Client: The target is a DUF3168 domain-containing protein from Bacteroidota: MALKTSFDTDALLYGILSRSPLKAALSGGIYVGDDRPDDSAAEDVVINTLALTQEYHPQRGVSNVNVYVSDKAVRVGGAEQFVADRVRLRMLTDMAVEELRAAHVTGLALTIESQTVLKAEGVRQHFTNIRVSWNIQG

The starting minibinder is: SQEEQDASEERDSKDLLVWMMHKARRAGEPDLDVIRERSIKAFHGYPPEASEKVFRKFLRNLERALEEYAQ

Structure prediction before any mutation:
Amino acid sequence: MALKTSFDTDALLYGILSRSPLKAALSGGIYVGDDRPDDSAAEDVVINTLALTQEYHPQRGVSNVNVYVSDKAVRVGGAEQFVADRVRLRMLTDMAVEELRAAHVTGLALTIESQTVLKAEGVRQHFTNIRVSWNIQG
Amino acid sequence: SQEEQDASEERDSKDLLVWMMHKARRAGEPDLDVIRERSIKAFHGYPPEASEKVFRKFLRNLERALEEYAQ
């Protein structure tokens, strides 16, 4: 079997998530890498394969799945401030994780390695970084 | 505001219902009472303190979805 490329792992994640309820719930879209509009303030998912070995099988790799959610405006002491919408983050993140865990592709193991909630730079959003690892037997 | 909170809760409850029915279909779950019970438990977990108005609307939508699922 031919070795998979980082474009193949991006396409696989895109397909898994695009066919899921997460796609319907997002106010924006699912994107690979820089395809996310620079000025997006929508709920988006961004997929990025960071590495995938190219020597022989089994191949090992790592991808990020970032789930973006807009901050909530809250009033604290008469001042408006922006905080993570943790209910919405949890719901969309749980949808993504469940679809990734339920995915079955022959010869491929996809594992959730970690997740972290981070503040997005330059936009009033937070995102969950879901790090996934690959083992591709061929 | 209350209007923003209600809209957010309503959005979340609709997305939750779609997700719960998707999981039931993937599992091939034949028992509608099981799907109902799981969906109600999930509703109280997301969002944990939704208004009574939103919950009653969720229940109406859930029953409609179960009718469609049984077909």
């Amino acid at each position: 079997m031919a070795l998979k490329t980082s474009f193949d792992t991006d396409a696989l994640l895109y397909g898994i998530l695009s066919r899921s309820p997460l796609k319907a719930a997002l106010s924006g879209g699912i994107y690979v890498g820089d395809d996310r509009p620079d000025d997006s303030a929508a709920e988006d998912v961004v997929i990025n394969t960071l590495a995938l070995t190219q020597e022989y099988h089994p191949q090992r790799g790592v991808s990020n799945v970032n789930v973006y959610v807009s901050d909530k405006a809250v009033r604290v002491g008469g001042a408006e401030q922006f905080v993570a919408d943790r209910v919405r983050l949890r719901m969309l993140t749980d949808m993504a994780v469940e679809e990734l865990r339920a995915a079955h592709v022959t010869g491929l193991a996809l594992t959730i390695e970690s997740q972290t909630v981070l503040k997005a730079e330059g936009v009033r959003q937070h995102f969950t970084n879901i790090r996934v690892s690959w083992n591709i037997q061929g | 505001s209350q209007e923003e909170q209600d809209a957010s809760e309503e959005r979340d409850s609709k997305d939750l219902l779609v997700w719960m029915m998707h999981k039931a279909r993937r599992a091939g779950e034949p028992d509608l009472d099981v799907i109902r019970e799981r969906s109600i438990k999930a509703f109280h977990g997301y969002p944990p303190e939704a208004s009574e108005k939103v919950f009653r609307k969720f229940l109406r939508n859930l029953e409609r979805a179960l009718e469609e699922y049984a077909q």

How does it sit?

Consultant: Mainly through helix 1, helped by Y46 on helix 2. The binder's D12 and D15 form salt bridges with the target's R88, and R11 with its E43 and D85. W19 lies against the target's P21, D94, M95 and E98, while H22, K23 and R26 meet its acidic E98 and E99. All structures and binding outcomes here are computed, not measured.

Client: Does binding rise after changing the binder's D to M at position 12, H to Y at 22 and Y to H at 46?

Consultant: No, predicted binding falls. M12 trades its salt bridge with the target's R88 for nonpolar contact, and H46 no longer touches the target's R90. Y22 keeps its hydrogen bond. Either loss could matter.

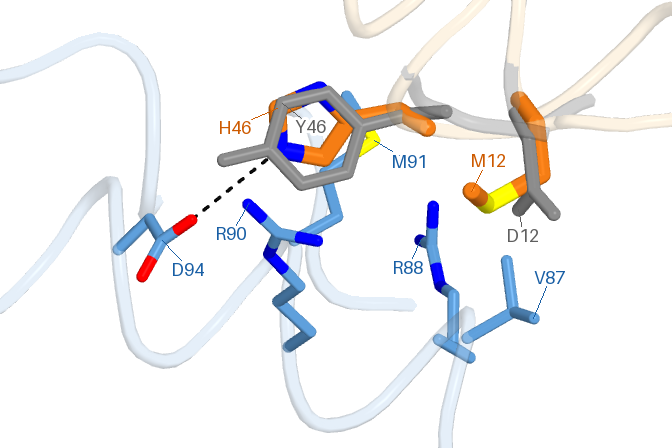
D to M at 12 and Y to H at 46 near target R88, R90 and D94, with old side chains gray, new ones orange and target residues blue. Dashes in these pictures mark polar contacts in a single prediction; some don't hold up in repeat predictions, and the text doesn't count them.

Client: How do D to N at position 15 and Y to V at 46 look?

Consultant: Very poor: predicted binding deteriorates sharply, with no reliable placement. Neutral asparagine cannot form a salt bridge with the target's R88, and valine is probably too short to replace tyrosine's hold on its R90, M91 and D94.

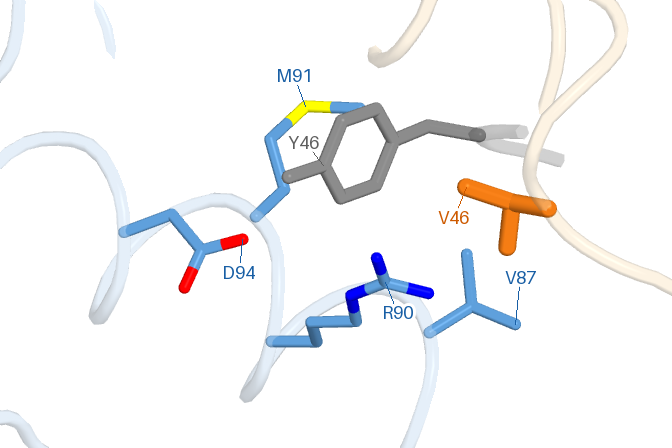
Y to V at 46, overlaid on the earlier pose, near target R90, M91 and D94.

Client: Do D to N at position 12, I to V at 35 and K to E at 41 weaken or strengthen the association?

Consultant: They strengthen it in the model, making this the working design. N12 hydrogen-bonds to the target's R88, so charge seems unnecessary there. Positions 35 and 41, on helix 2, make no lasting target contact but could contribute indirectly.

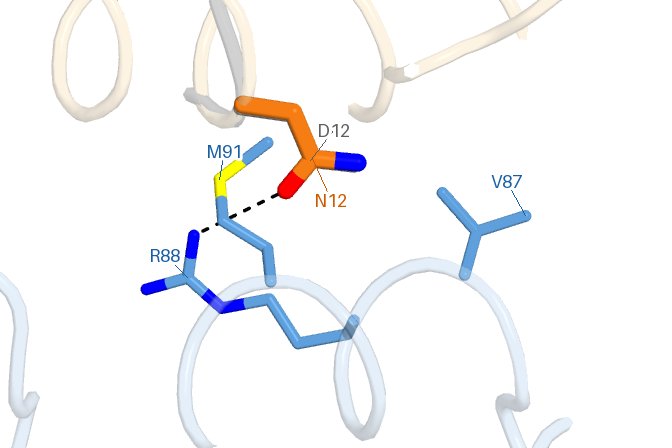
D to N at 12 near target V87, R88 and M91.

Client: Are D to E at position 15 and R to W at 26 expected to increase affinity?

Consultant: No, a large decrease is expected, and the placement is uncertain. Tryptophan gives up the salt bridge to the target's E99, while glutamate may be too long beside its A25 and R88.

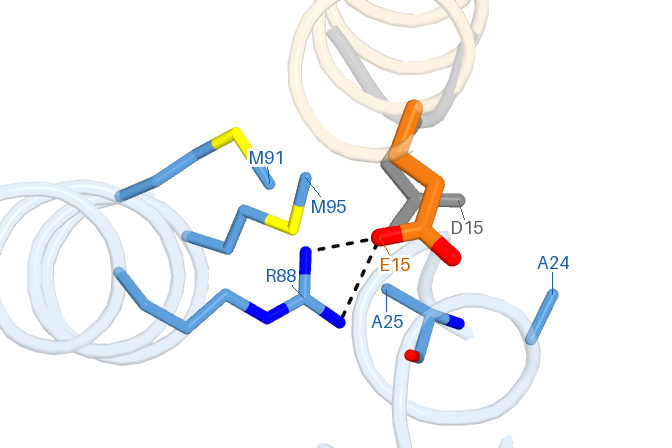
D to E at 15 near target A25, R88 and M95.

Client: With H to F at position 22 and K to W at 23, is the mutant a poorer binder than the working design?

Consultant: Yes, poorer by prediction. F22 still touches the target's P21 but cannot hydrogen-bond to its E99, and bulky W23 loses contact with its E98.

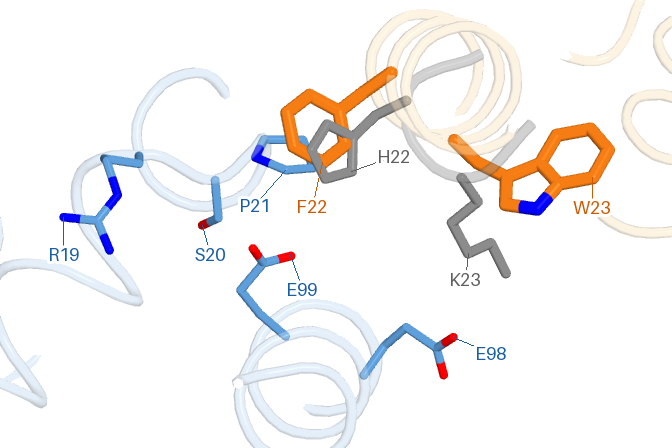
H to F at 22 and K to W at 23 near target P21, E98 and E99.

Client: Does binding rise after K to G at position 23 and R to N at 26?

Consultant: No, computed binding falls steeply. These positions lose hold of the target's E98, E99 and A102, although W19 gains a hydrogen bond to E98. Glycine may also loosen helix 1.

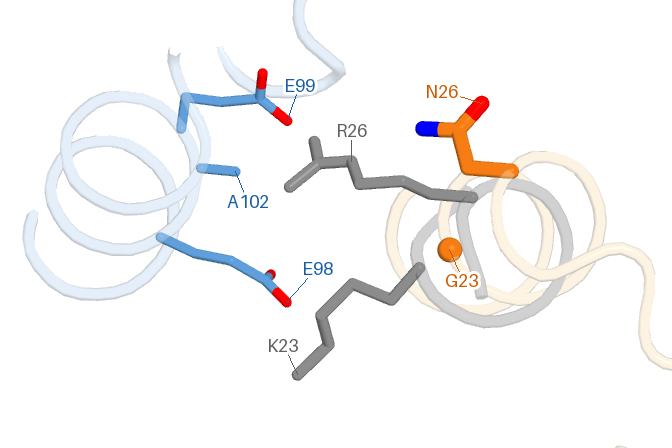
K to G at 23 and R to N at 26 near target E98, E99 and A102.

Client: How do D to Y at position 15 and W to K at 19 look?

Consultant: Much worse for predicted binding, with no dependable arrangement. Lysine lacks the broad ring that covers the target's P21 and M95, and tyrosine may crowd its A25 and R88.

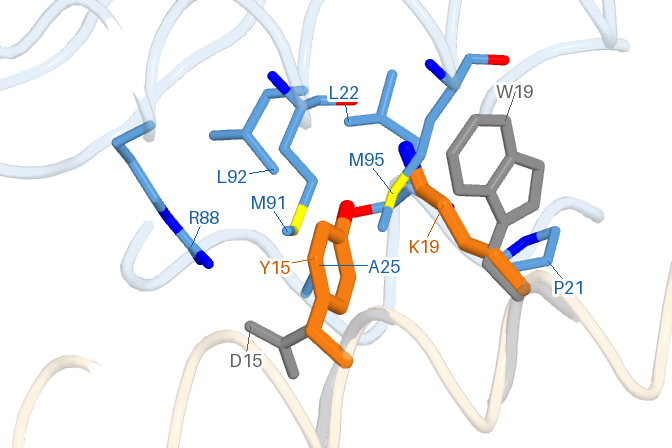
D to Y at 15 and W to K at 19, overlaid on the earlier pose, near target P21, R88 and M95.

Client: Do R to I at position 11 and Y to E at 46 weaken or strengthen the association?

Consultant: They greatly weaken it in the model, leaving the placement unresolved. Isoleucine cannot pair with the target's E43, and glutamate would bring negative charge toward its D94, where tyrosine makes a hydrogen bond.

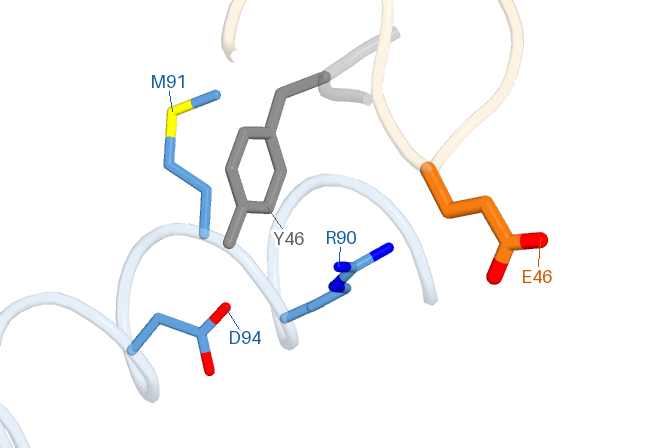
Y to E at 46, overlaid on the earlier pose, near target R90, M91 and D94.

Client: Are R to K at position 11 and Y to F at 46 expected to increase affinity?

Consultant: No, a decrease is expected. K11 misses the target's E43 yet remains near its positive R88. F46 still rests on the target's R90 and M91 but lacks the hydroxyl for D94. Even these conservative changes remove polar links.

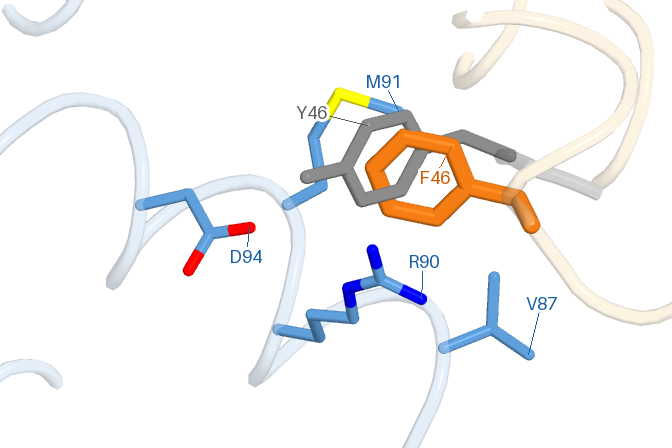
Y to F at 46 near target R90, M91 and D94.

Client: Do N to D at position 12 and L to F at 16 make a poorer binder?

Consultant: Yes, the prediction is poorer. D12 regains its salt bridge with the target's R88, and F16 touches its M91 as leucine does. Contacts are gained elsewhere too, so they don't explain the decline.

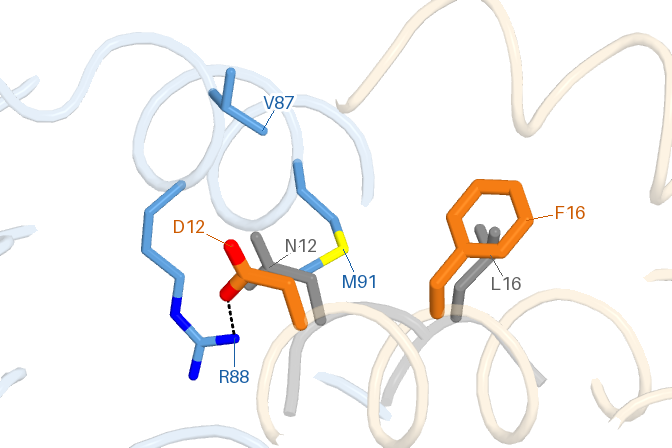
N to D at 12 and L to F at 16 near target R88 and M91.

Client: Does binding rise after D to T at position 15 and K to L at 23?

Consultant: Yes, predicted binding rises, and this becomes the working design. T15 hydrogen-bonds to the target's R88 and nestles against its M91 and M95, plausibly suiting that partly greasy patch with both a hydroxyl and a methyl. L23 keeps contact with the target's E98, which R26 now also pairs with. The backbone of G45 gains a hydrogen bond to the target's R90.

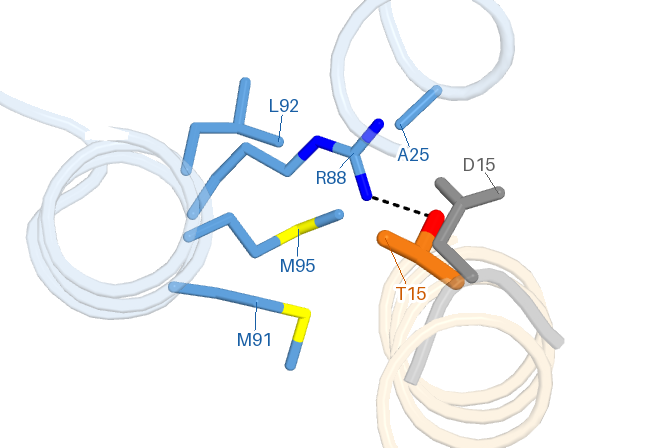
D to T at 15 near target R88, M91 and M95.

Client: How do L to H at position 16 and P to Y at 47 look?

Consultant: Very poor; modelled binding drops sharply. H16 still touches the target's M91, and Y47, in the loop after helix 2, reaches both its V87 and M91. The contacts give no clear cause, though polar histidine may suit methionine badly.

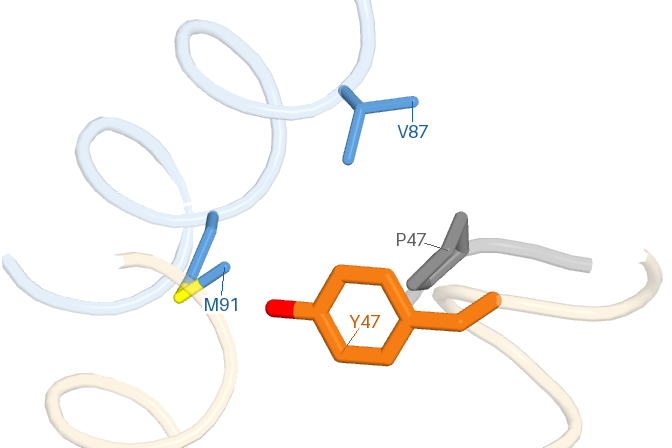
P to Y at 47 near target V87 and M91.

Client: Do L to Y at position 16, R to L at 26 and G to P at 45 weaken or strengthen the association?

Consultant: The prediction is far weaker, without a credible placement. Leucine cannot form salt bridges with the target's E98 and E99, tyrosine may crowd its M91, and proline could distort the binder backbone that meets its R90.

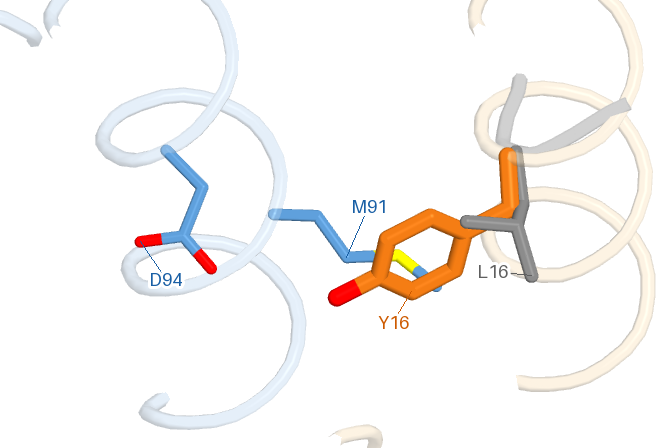
L to Y at 16 near target M91 and D94.

Client: Are R to M at position 11, N to Y at 12 and V to S at 18 expected to increase affinity?

Consultant: No, expect a large decrease and an uncertain placement. Methionine forfeits the salt bridge to the target's E43, and tyrosine may be too bulky beside its R88. V18 only grazes the target's P21 to begin with.

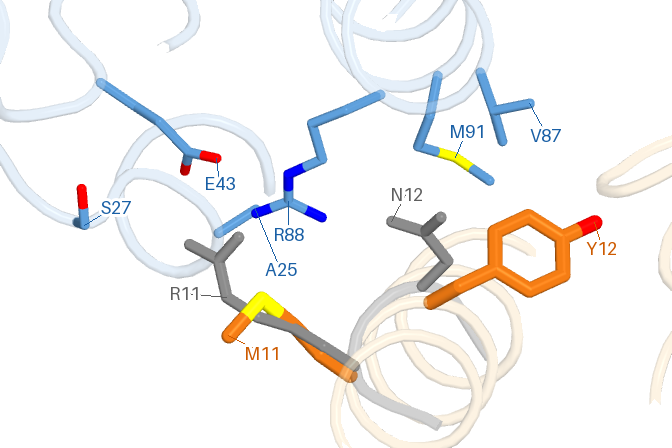
R to M at 11 and N to Y at 12 near target E43, R88 and M91.

Client: Do N to E at position 12 and R to E at 26 make a poorer binder?

Consultant: Yes, far poorer in the model, which finds no convincing fit. E26 would face the target's acidic E98 and E99, so repulsion is plausible, though E12 beside its R88 may share the blame.

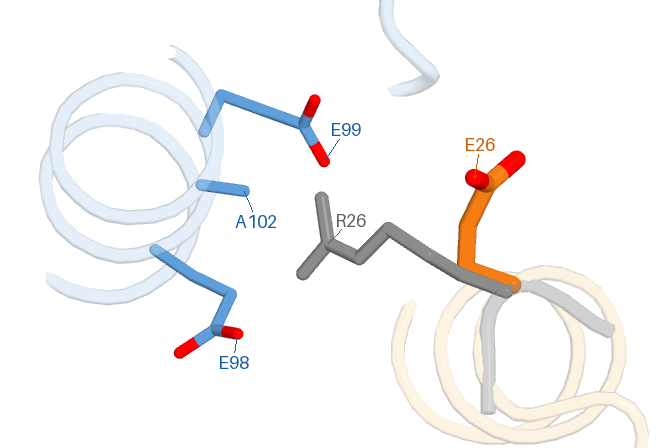
R to E at 26, overlaid on the earlier pose, near target E98 and E99.

Client: Does binding rise after R to E at position 11, R to H at 26 and P to M at 47?

Consultant: No, predicted binding stays about flat, so the working design stands. E11 pairs with the target's R88 but sits near its negative E43. H26 loses the salt bridges, and M47 moves from the target's V87 to its M91. Gains and losses may cancel.

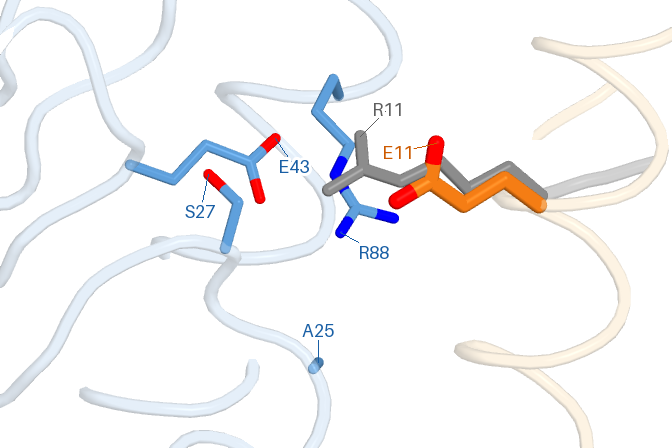
R to E at 11 near target E43 and R88.

Client: How do R to N at position 11, L to M at 16 and Y to V at 46 look?

Consultant: Very poor for computed binding. M16 stays on the target's M91, but N11 loses its link to E43 and V46 merely brushes the target's V87. The binder's G45 and W19 also let go of R90 and D94, respectively.

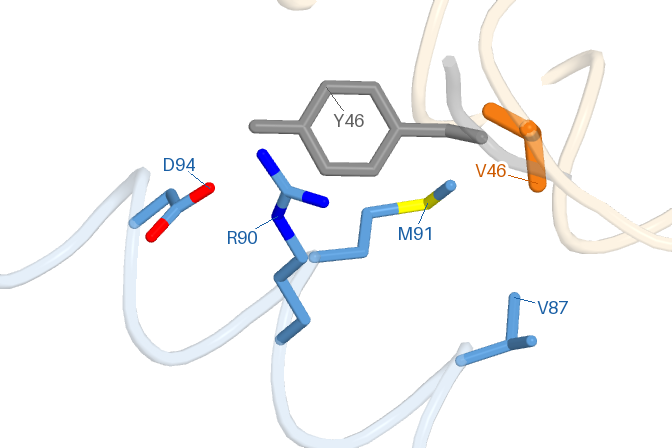
Y to V at 46 near target V87, R90 and D94.

Client: Do R to D at position 11 and T to E at 15 weaken or strengthen the association?

Consultant: They weaken it greatly by prediction, with no trustworthy placement. Aspartate may repel the target's E43, although glutamate appears at 11 in a mutant that holds level. E15 would put charge where threonine meets the target's M91 and M95.

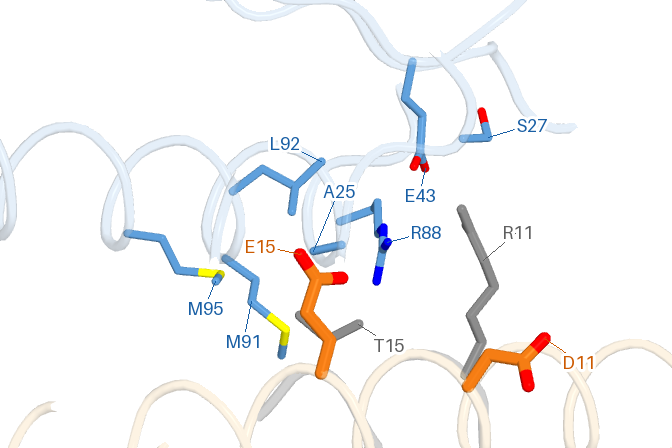
R to D at 11 and T to E at 15, overlaid on the earlier pose, near target E43, R88 and M95.

Client: Are P to L at position 47 and N to D at 61 expected to increase affinity?

Consultant: Yes, an increase is expected, and both are kept. L47 rests on the target's M91 instead of its V87, a natural nonpolar match. D61, on helix 3, has no lasting target contact, but its share cannot be separated.

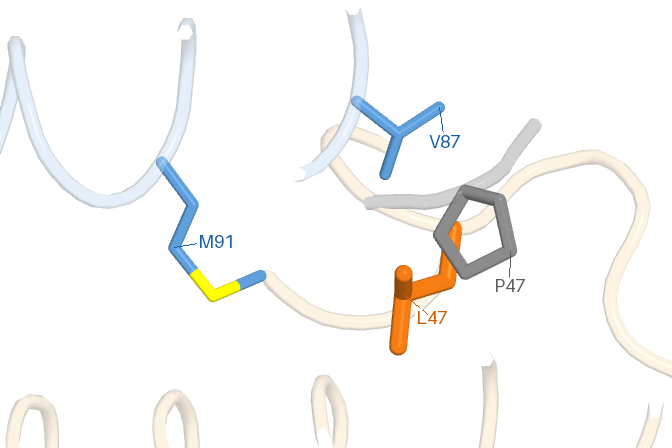
P to L at 47 near target V87 and M91.

Client: Which design is best overall?

Consultant: That last mutant, predicted to bind far better than the start, with a confidently modelled interface. It carries N12, T15, L23, V35, E41, L47 and D61: SQEEQDASEERNSKTLLVWMMHLARRAGEPDLDVVRERSIEAFHGYLPEASEKVFRKFLRDLERALEEYAQ

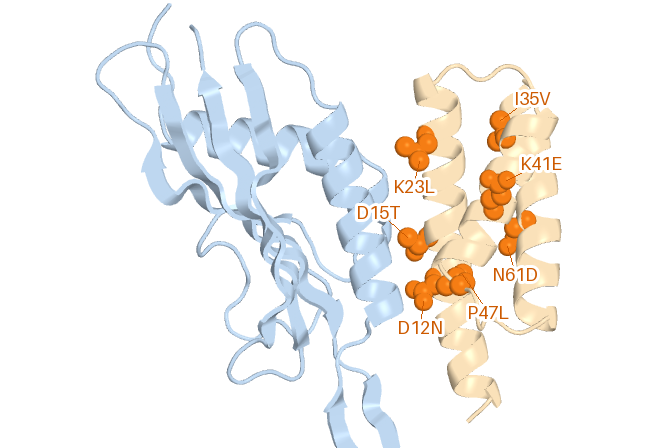
The final complex, target pale blue and binder pale orange, with side chains that differ from the start as orange spheres.

Client: What does this target want from a binder?

Consultant: The predictions favor a nonpolar center with polar edges, though changes come in groups, so individual roles are inferred. Binder L16, W19 and L47 cover the target's M91 and M95. Small, neutral hydrogen bonders, N12 and T15, suit its R88, and Y46 offers a ring for its R90 and M91 plus a hydroxyl for D94.

At the edges, they favor R11 toward the target's E43, and H22, L23 and R26 along its E98 and E99, though one mutant holds level without either arginine. They disfavor glutamate or tyrosine at 12 and 15, rings at 16, glycine or tryptophan at 23, negative charge at 26, and replacing W19 or Y46.